# Fitting a helical minibinder to a GLPGLI family protein

The surface covered by this binder was rich in aromatic side chains. On the target, a GLPGLI family protein from Flavobacteriales, a helical stretch presented a phenylalanine and two tyrosines, while a nearby strand offered a tryptophan. The binder was an 86-residue miniprotein that met this patch with three of its helices. All structures and binding outcomes here were computed rather than measured.

Target sequence: MKTLIKIALLLTILYGIKINAQIDTLQYLKTNFEIQKTEYIGKPFSYLLDKMTQIQPKTNWSSQGKDLGKTYSTNFIFCDKEYSFYNAVTLYIVWQEIIPTPQIRYYEKKNGFYFTNEEKNFYGNKIIKDIAVFR

Starting binder sequence: DEEKEKKVQKLKKKVKEILDADPPDYEKAVELALKVVEVDPDQKFIVAFSLLFWADIAQAEGDPENKKVIKKMRKKADELLEEAYQ

Co-folded model of the target and the binder:
Amino acid sequence: MKTLIKIALLLTILYGIKINAQIDTLQYLKTNFEIQKTEYIGKPFSYLLDKMTQIQPKTNWSSQGKDLGKTYSTNFIFCDKEYSFYNAVTLYIVWQEIIPTPQIRYYEKKNGFYFTNEEKNFYGNKIIKDIAVFR
Amino acid sequence: DEEKEKKVQKLKKKVKEILDADPPDYEKAVELALKVVEVDPDQKFIVAFSLLFWADIAQAEGDPENKKVIKKMRKKADELLEEAYQ
Repeated sequence: MKTLIKIALLLTILYGIKINAQIDTLQYLKTNFEIQKTEYIGKPFSYLLDKMTQIQPKTNWSSQGKDLGKTYSTNFIFCDKEYSFYNAVTLYIVWQEIIPTPQIRYYEKKNGFYFTNEEKNFYGNKIIKDIAVFR
Repeated sequence: DEEKEKKVQKLKKKVKEILDADPPDYEKAVELALKVVEVDPDQKFIVAFSLLFWADIAQAEGDPENKKVIKKMRKKADELLEEAYQ
């Protein structure tokens, strides 16, 4: 009886751990990176990615603003691009220095907007100016 | 309003399926996305964001049959953004 009760308690704890390990991507990103943005502003994007241990971007896209040829921010999205309209979570990074847009369009076209190791390396040394998280 | 939210989610699910097809039907996706705004005007920013993204995706794919719909997506997105900021 005591042994069975201890096994049931352990299974309950493990089940609760599994439930808690299922990530709410919006809450995780808001709590750890947007609310805590002062730790990341002025740091390379690679520093933020190294701290993001529970999920990584799948898709990236930089919208073109009014200043053609200059990119000020990038959207990092946590689903495949086809699903982005279906309640996708976005990590919006504003860069300290502009990025020439042709460099970004090269990777976007080459890799189909997927966040590959090439995009990770390309953005990794860019300095963060601001962070927003939205759905 | 639970009924409004259900309608929006059904429309968004249809858009996901349409864009997952080969080839994607961007004309139908635009039609359904604009219906999302009709059902729920608070979706204007999200729909504008998506239209701009789809336009850039379609442009990168390079299919000349999509040239007209790319222009349409960008025009509609601009209109929605102006409405959202008023």

Each candidate added one mutation to the best design so far and was compared with it.

## The pocket around target Phe85

If A33Q was made, binding to the target was likely to be far poorer. Binder Ala33, in helix 2, had rested against target Phe85, and with glutamine there the complex could not be modelled with confidence. A longer, polar side chain probably fitted badly beside the aromatic ring.

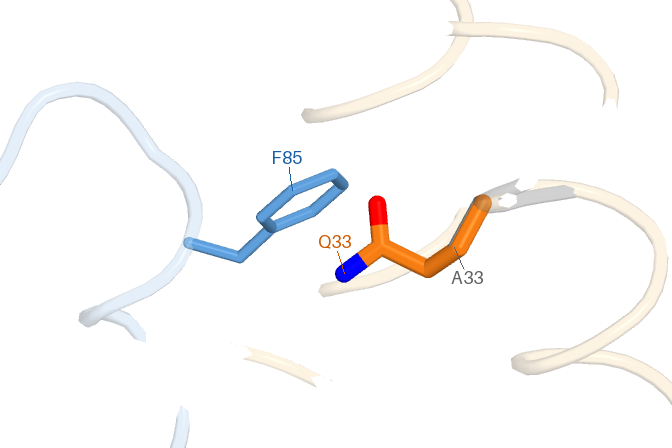
A33Q laid onto the earlier design's pose, with the old side chain gray, the new one orange and target Phe85 blue. The close-ups each come from a single predicted structure, whose polar contacts are dashed; the text follows the consensus of the predictions, so the two can differ.

The binder bearing V15Y was predicted to stick to the target much less well than the starting design. Binder Val15 lined the same pocket from helix 1, and the tyrosine variant had no reliable bound position. Its bulky ring may have claimed space that target Phe85 needed.

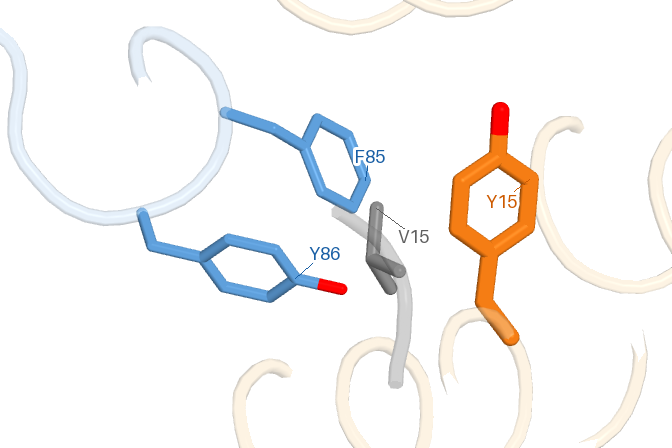
V15Y beside target Phe85 and Tyr86.

## Helix 3 against target Trp61 and Phe113

Seemingly, the D56Y variant's computed affinity was far lower than that of the starting design. Binder Asp56 had lain against target Trp61, hydrogen-bonded to it and formed a salt bridge with target Arg105. No convincing complex emerged with tyrosine, plausibly because a large neutral ring could not reproduce the charge and geometry of a short carboxylate.

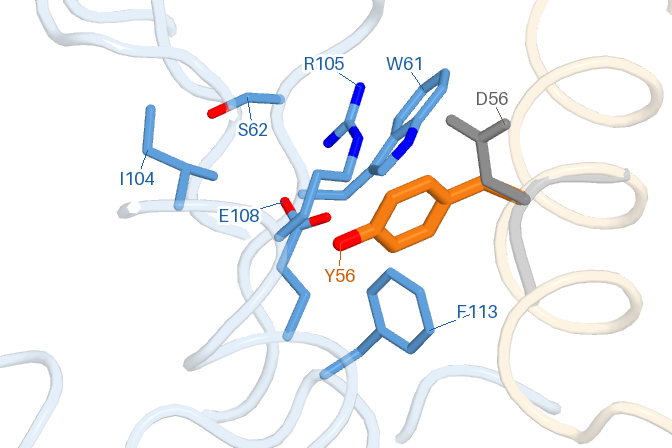
D56Y laid onto the earlier design's pose, near target Trp61, Arg105 and Phe113.

## Helix 2 beside target Phe85

The predicted interaction between the target and the A33I variant suffered badly. Where binder Ala33 had touched target Phe85, isoleucine left the whole binding arrangement uncertain. Isoleucine is nonpolar, so the likely problem was its bulk, which branches right next to the backbone.

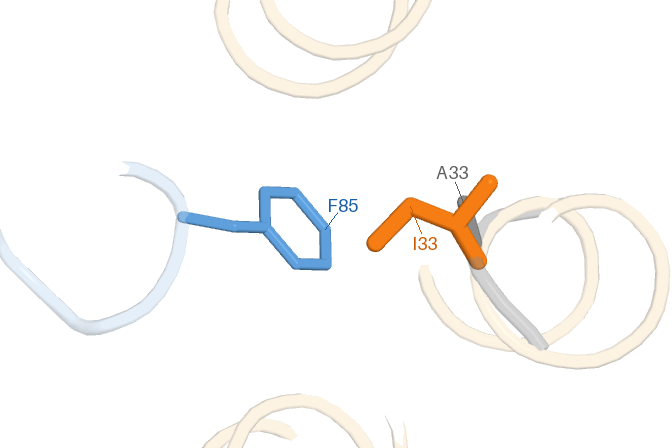
A33I laid onto the earlier design's pose, next to target Phe85.

## Between target Lys81 and Phe113

With I57V, the binder's modelled hold on the target loosened sharply. Binder Ile57, in helix 3, had nestled against target Lys81 and Phe113, whereas the valine variant could not be placed reliably. Valine is only one carbon smaller, which suggested that this contact depended on isoleucine's full reach.

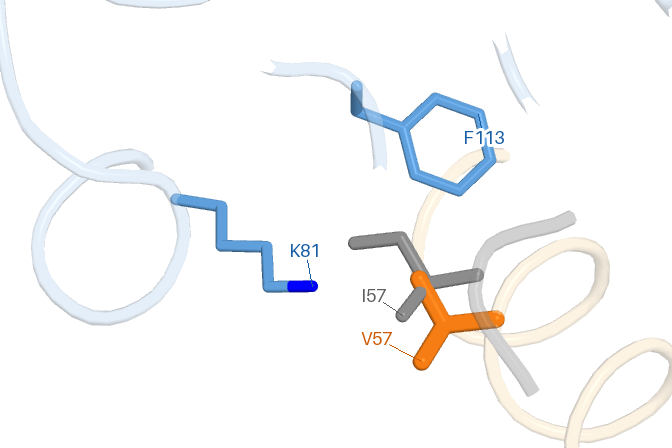
I57V with target Lys81 and Phe113.

## Helix 1 beside target Glu82 and Tyr83

If D20K was made, binding was likely to be far better. Binder Asp20 had only grazed target Glu82, but lysine lay against both Glu82 and Tyr83 and hydrogen-bonded to the tyrosine. Replacing a negative charge with a positive one near the glutamate probably helped as well. This candidate became the best design so far, and Lys20 was carried forward.

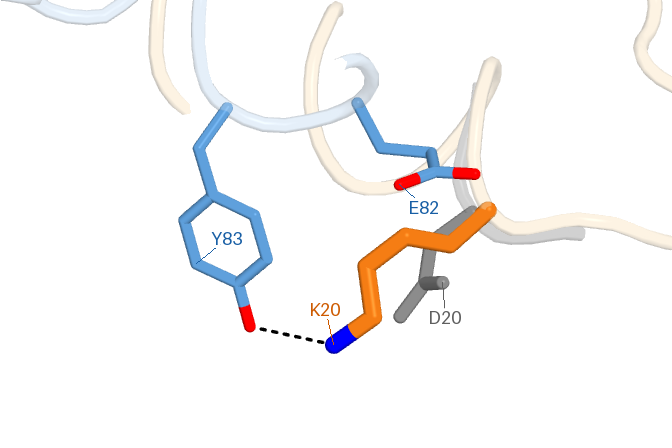
D20K with target Glu82 and Tyr83.

## From target Phe85 across to Trp61

The binder bearing V36M was expected to stick far more weakly than the best design so far. At this helix 2 position, methionine touched target Phe85 just as valine had, but binder Ile46 lost its own contact with the ring. The longer side chain may have disturbed the fit of its neighbours.

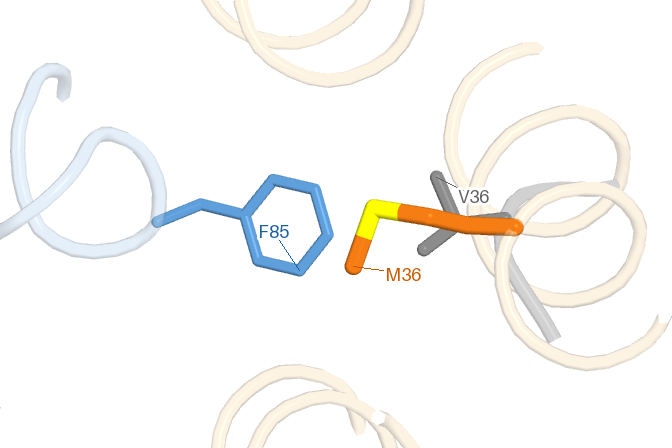
V36M next to target Phe85.

The F53N variant's predicted affinity appeared much lower than that of the best design so far. From helix 3, binder Phe53 had spread across target Thr59, Trp61, Lys81, Ser84 and Phe113. Asparagine yielded no trustworthy complex, presumably being too small and polar to cover that surface.

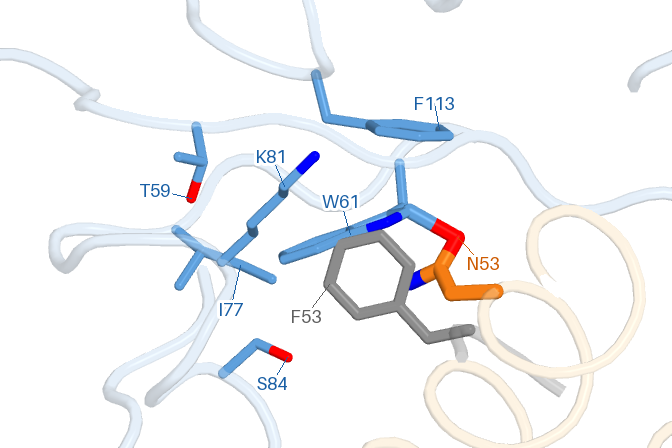
F53N among target Thr59, Trp61, Ile77, Lys81, Ser84 and Phe113.

The modelled interaction between the target and the F53Q variant suffered. Of the target residues that binder Phe53 had covered, glutamine kept only Trp61, and a new contact between binder Lys16 and target Tyr86 did not make up the difference. A polar amide again seemed a poor substitute for the ring.

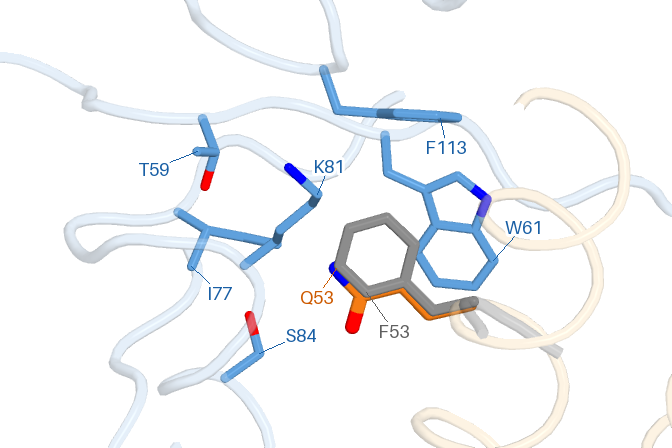
F53Q facing target Trp61, Lys81, Phe113 and their neighbours.

## Along the target's helical stretch

With Q9I, the binder's predicted hold was essentially unchanged. Binder Gln9, in helix 1, had hydrogen-bonded to target Asn87 in the starting complex, but in the best design so far it merely brushed target Tyr86. Isoleucine did the same, suggesting a peripheral position, and glutamine stayed.

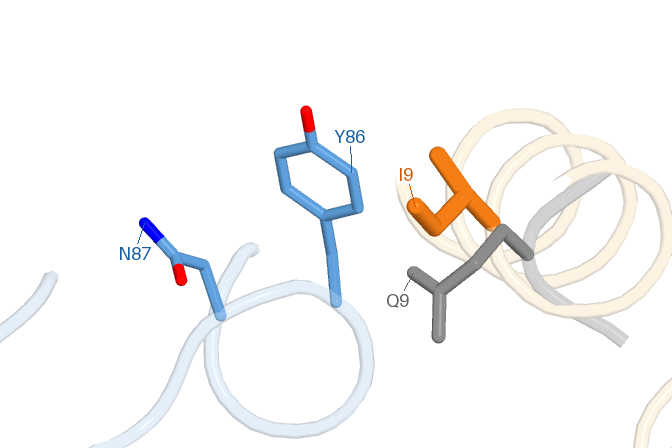
Q9I near target Tyr86 and Asn87.

If K20F was made, binding was likely to be poorer. Phenylalanine still met target Glu82 and Tyr83, but it could not supply the hydrogen bond that binder Lys20 had made to Tyr83. It also lacked a positive charge to complement the glutamate, so lysine apparently contributed more than surface coverage.

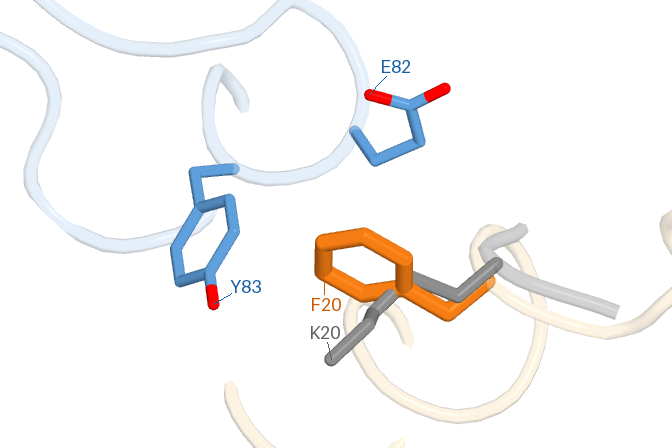
K20F with target Glu82 and Tyr83.

The binder bearing A33M was predicted to stick less well than the best design so far. Methionine preserved alanine's contact with target Phe85, but the contacts along helix 1 changed. Binder Lys12 gained a hydrogen bond to the backbone of target Phe85, and the backbones of binder Lys12 and Lys13 bonded to target Tyr86. Meanwhile, binder Lys20 lost target Glu82 and Tyr83, hydrogen bond included. Making room for methionine may have shifted the binder at the expense of that patch.

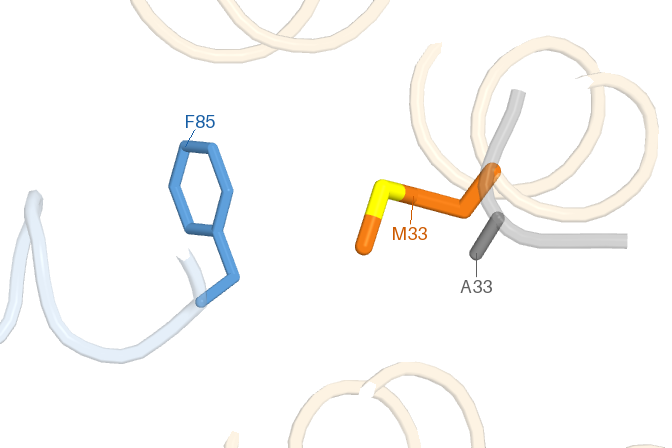
A33M next to target Phe85.

## Over the target's strands

Seemingly, the F49I variant's computed affinity was about the same as that of the best design so far. Binder Phe49, in helix 3, had reached target Trp61, Asn75 and Phe134, while isoleucine reached only Trp61. A nonpolar contact with the tryptophan may have been enough here. The mutation was not carried forward.

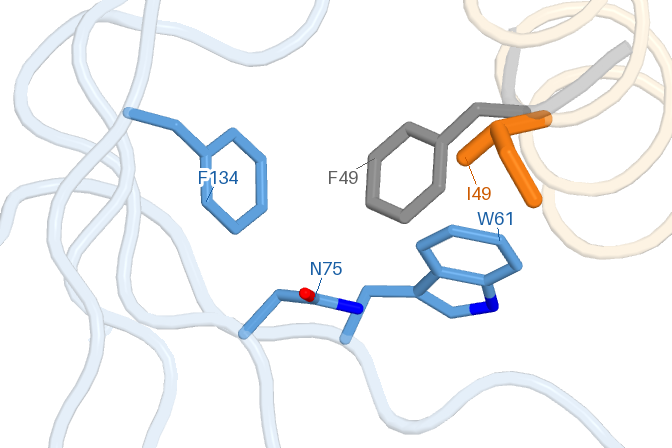
F49I with target Trp61, Asn75 and Phe134.

## Around target Tyr83 and Ser84

The predicted interaction between the target and the K16A variant benefited. Both lysine and alanine touched target Tyr83 from helix 1, so the contacts did not explain the gain. One possibility was that alanine met the ring without the cost of confining a long, charged side chain. Ala16 joined Lys20 in the best design so far.

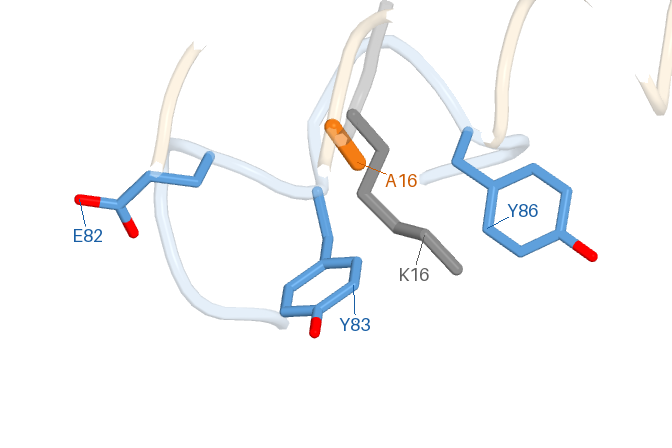
K16A near target Glu82, Tyr83 and Tyr86.

With S50H, the binder's modelled hold on the target tightened. Binder Ser50, in helix 3, had simply rested against target Phe85. Histidine kept that contact, extended to target Ser84, and hydrogen-bonded to both Ser84 and the Phe85 backbone. Its ring probably suited the site by combining a flat surface with polar nitrogens. Elsewhere, binder Ile46 gained a contact with target Phe134, and binder Phe53 lost one with target Ser84. His50 was carried forward.

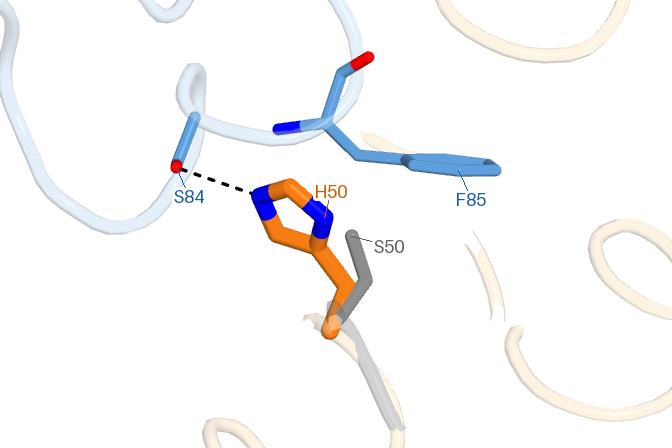
S50H with target Ser84 and Phe85.

## The surface beside target Trp61

If F53L was made, binding was likely to be comparable. Binder Phe53 had covered target Thr59, Trp61, Ile77, Lys81 and Phe113, and leucine retained only Trp61. Binder Asp56 also lost its salt bridge to target Arg105, while binder His50 gained a hydrogen bond to the backbone of target Ser84. Glutamine had likewise kept only Trp61 but fared worse, so leucine's nonpolar character may have mattered, although Ala16 and His50 could also have made the interface more forgiving. Phe53 stayed.

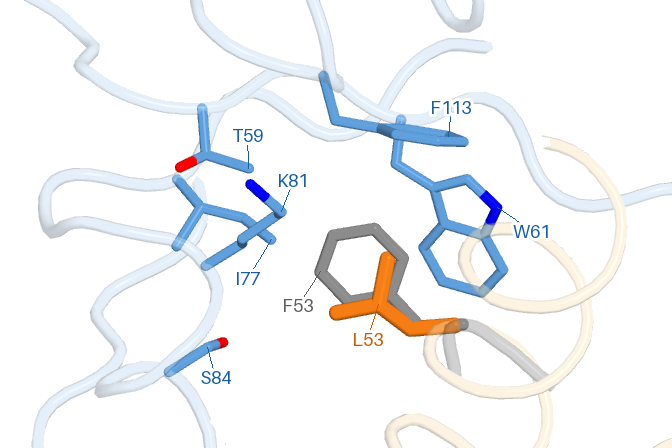
F53L among target Thr59, Trp61, Ile77, Lys81, Ser84 and Phe113.

## The whole interface

The best design overall combined D20K, K16A and S50H. Its interface was modelled with confidence, and it was predicted to bind far better than the starting design.

Final binder sequence: DEEKEKKVQKLKKKVAEILKADPPDYEKAVELALKVVEVDPDQKFIVAFHLLFWADIAQAEGDPENKKVIKKMRKKADELLEEAYQ

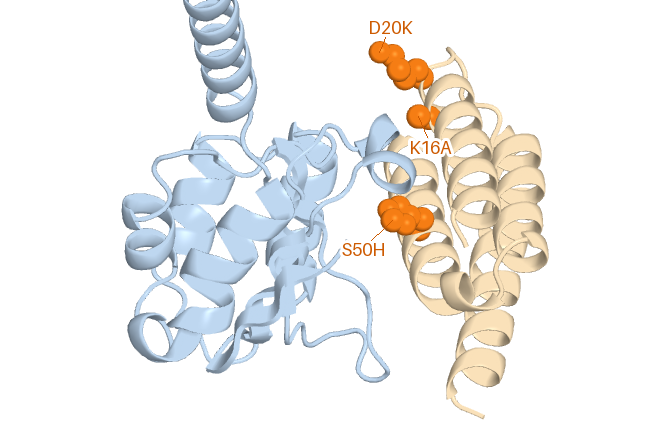
The final complex, with the target pale blue, the binder pale orange and the side chains that differ from the start as orange spheres.

The predictions favored a close-fitting, largely nonpolar pocket for target Phe85, with binder Val15, Ala33, Val36, Ile46, Val47 and Trp54 in its lining. Beside it, they preferred histidine at binder position 50 for hydrogen bonds to target Ser84 and the Phe85 backbone. Facing target Glu82 and Tyr83, they preferred a positively charged, hydrogen-bonding lysine at binder position 20, with a small alanine at 16.

Around target Trp61 and Phe113, the predictions favored keeping the carboxylate of binder Asp56 and the full length of Ile57. Binder positions 49 and 53 each accepted an aliphatic side chain in place of phenylalanine, and position 9 tolerated isoleucine. The binder changes to avoid, by these predictions, were extra bulk at 15, 33 or 36, a polar amide at 53, tyrosine at 56, valine at 57, and aspartate or phenylalanine at 20.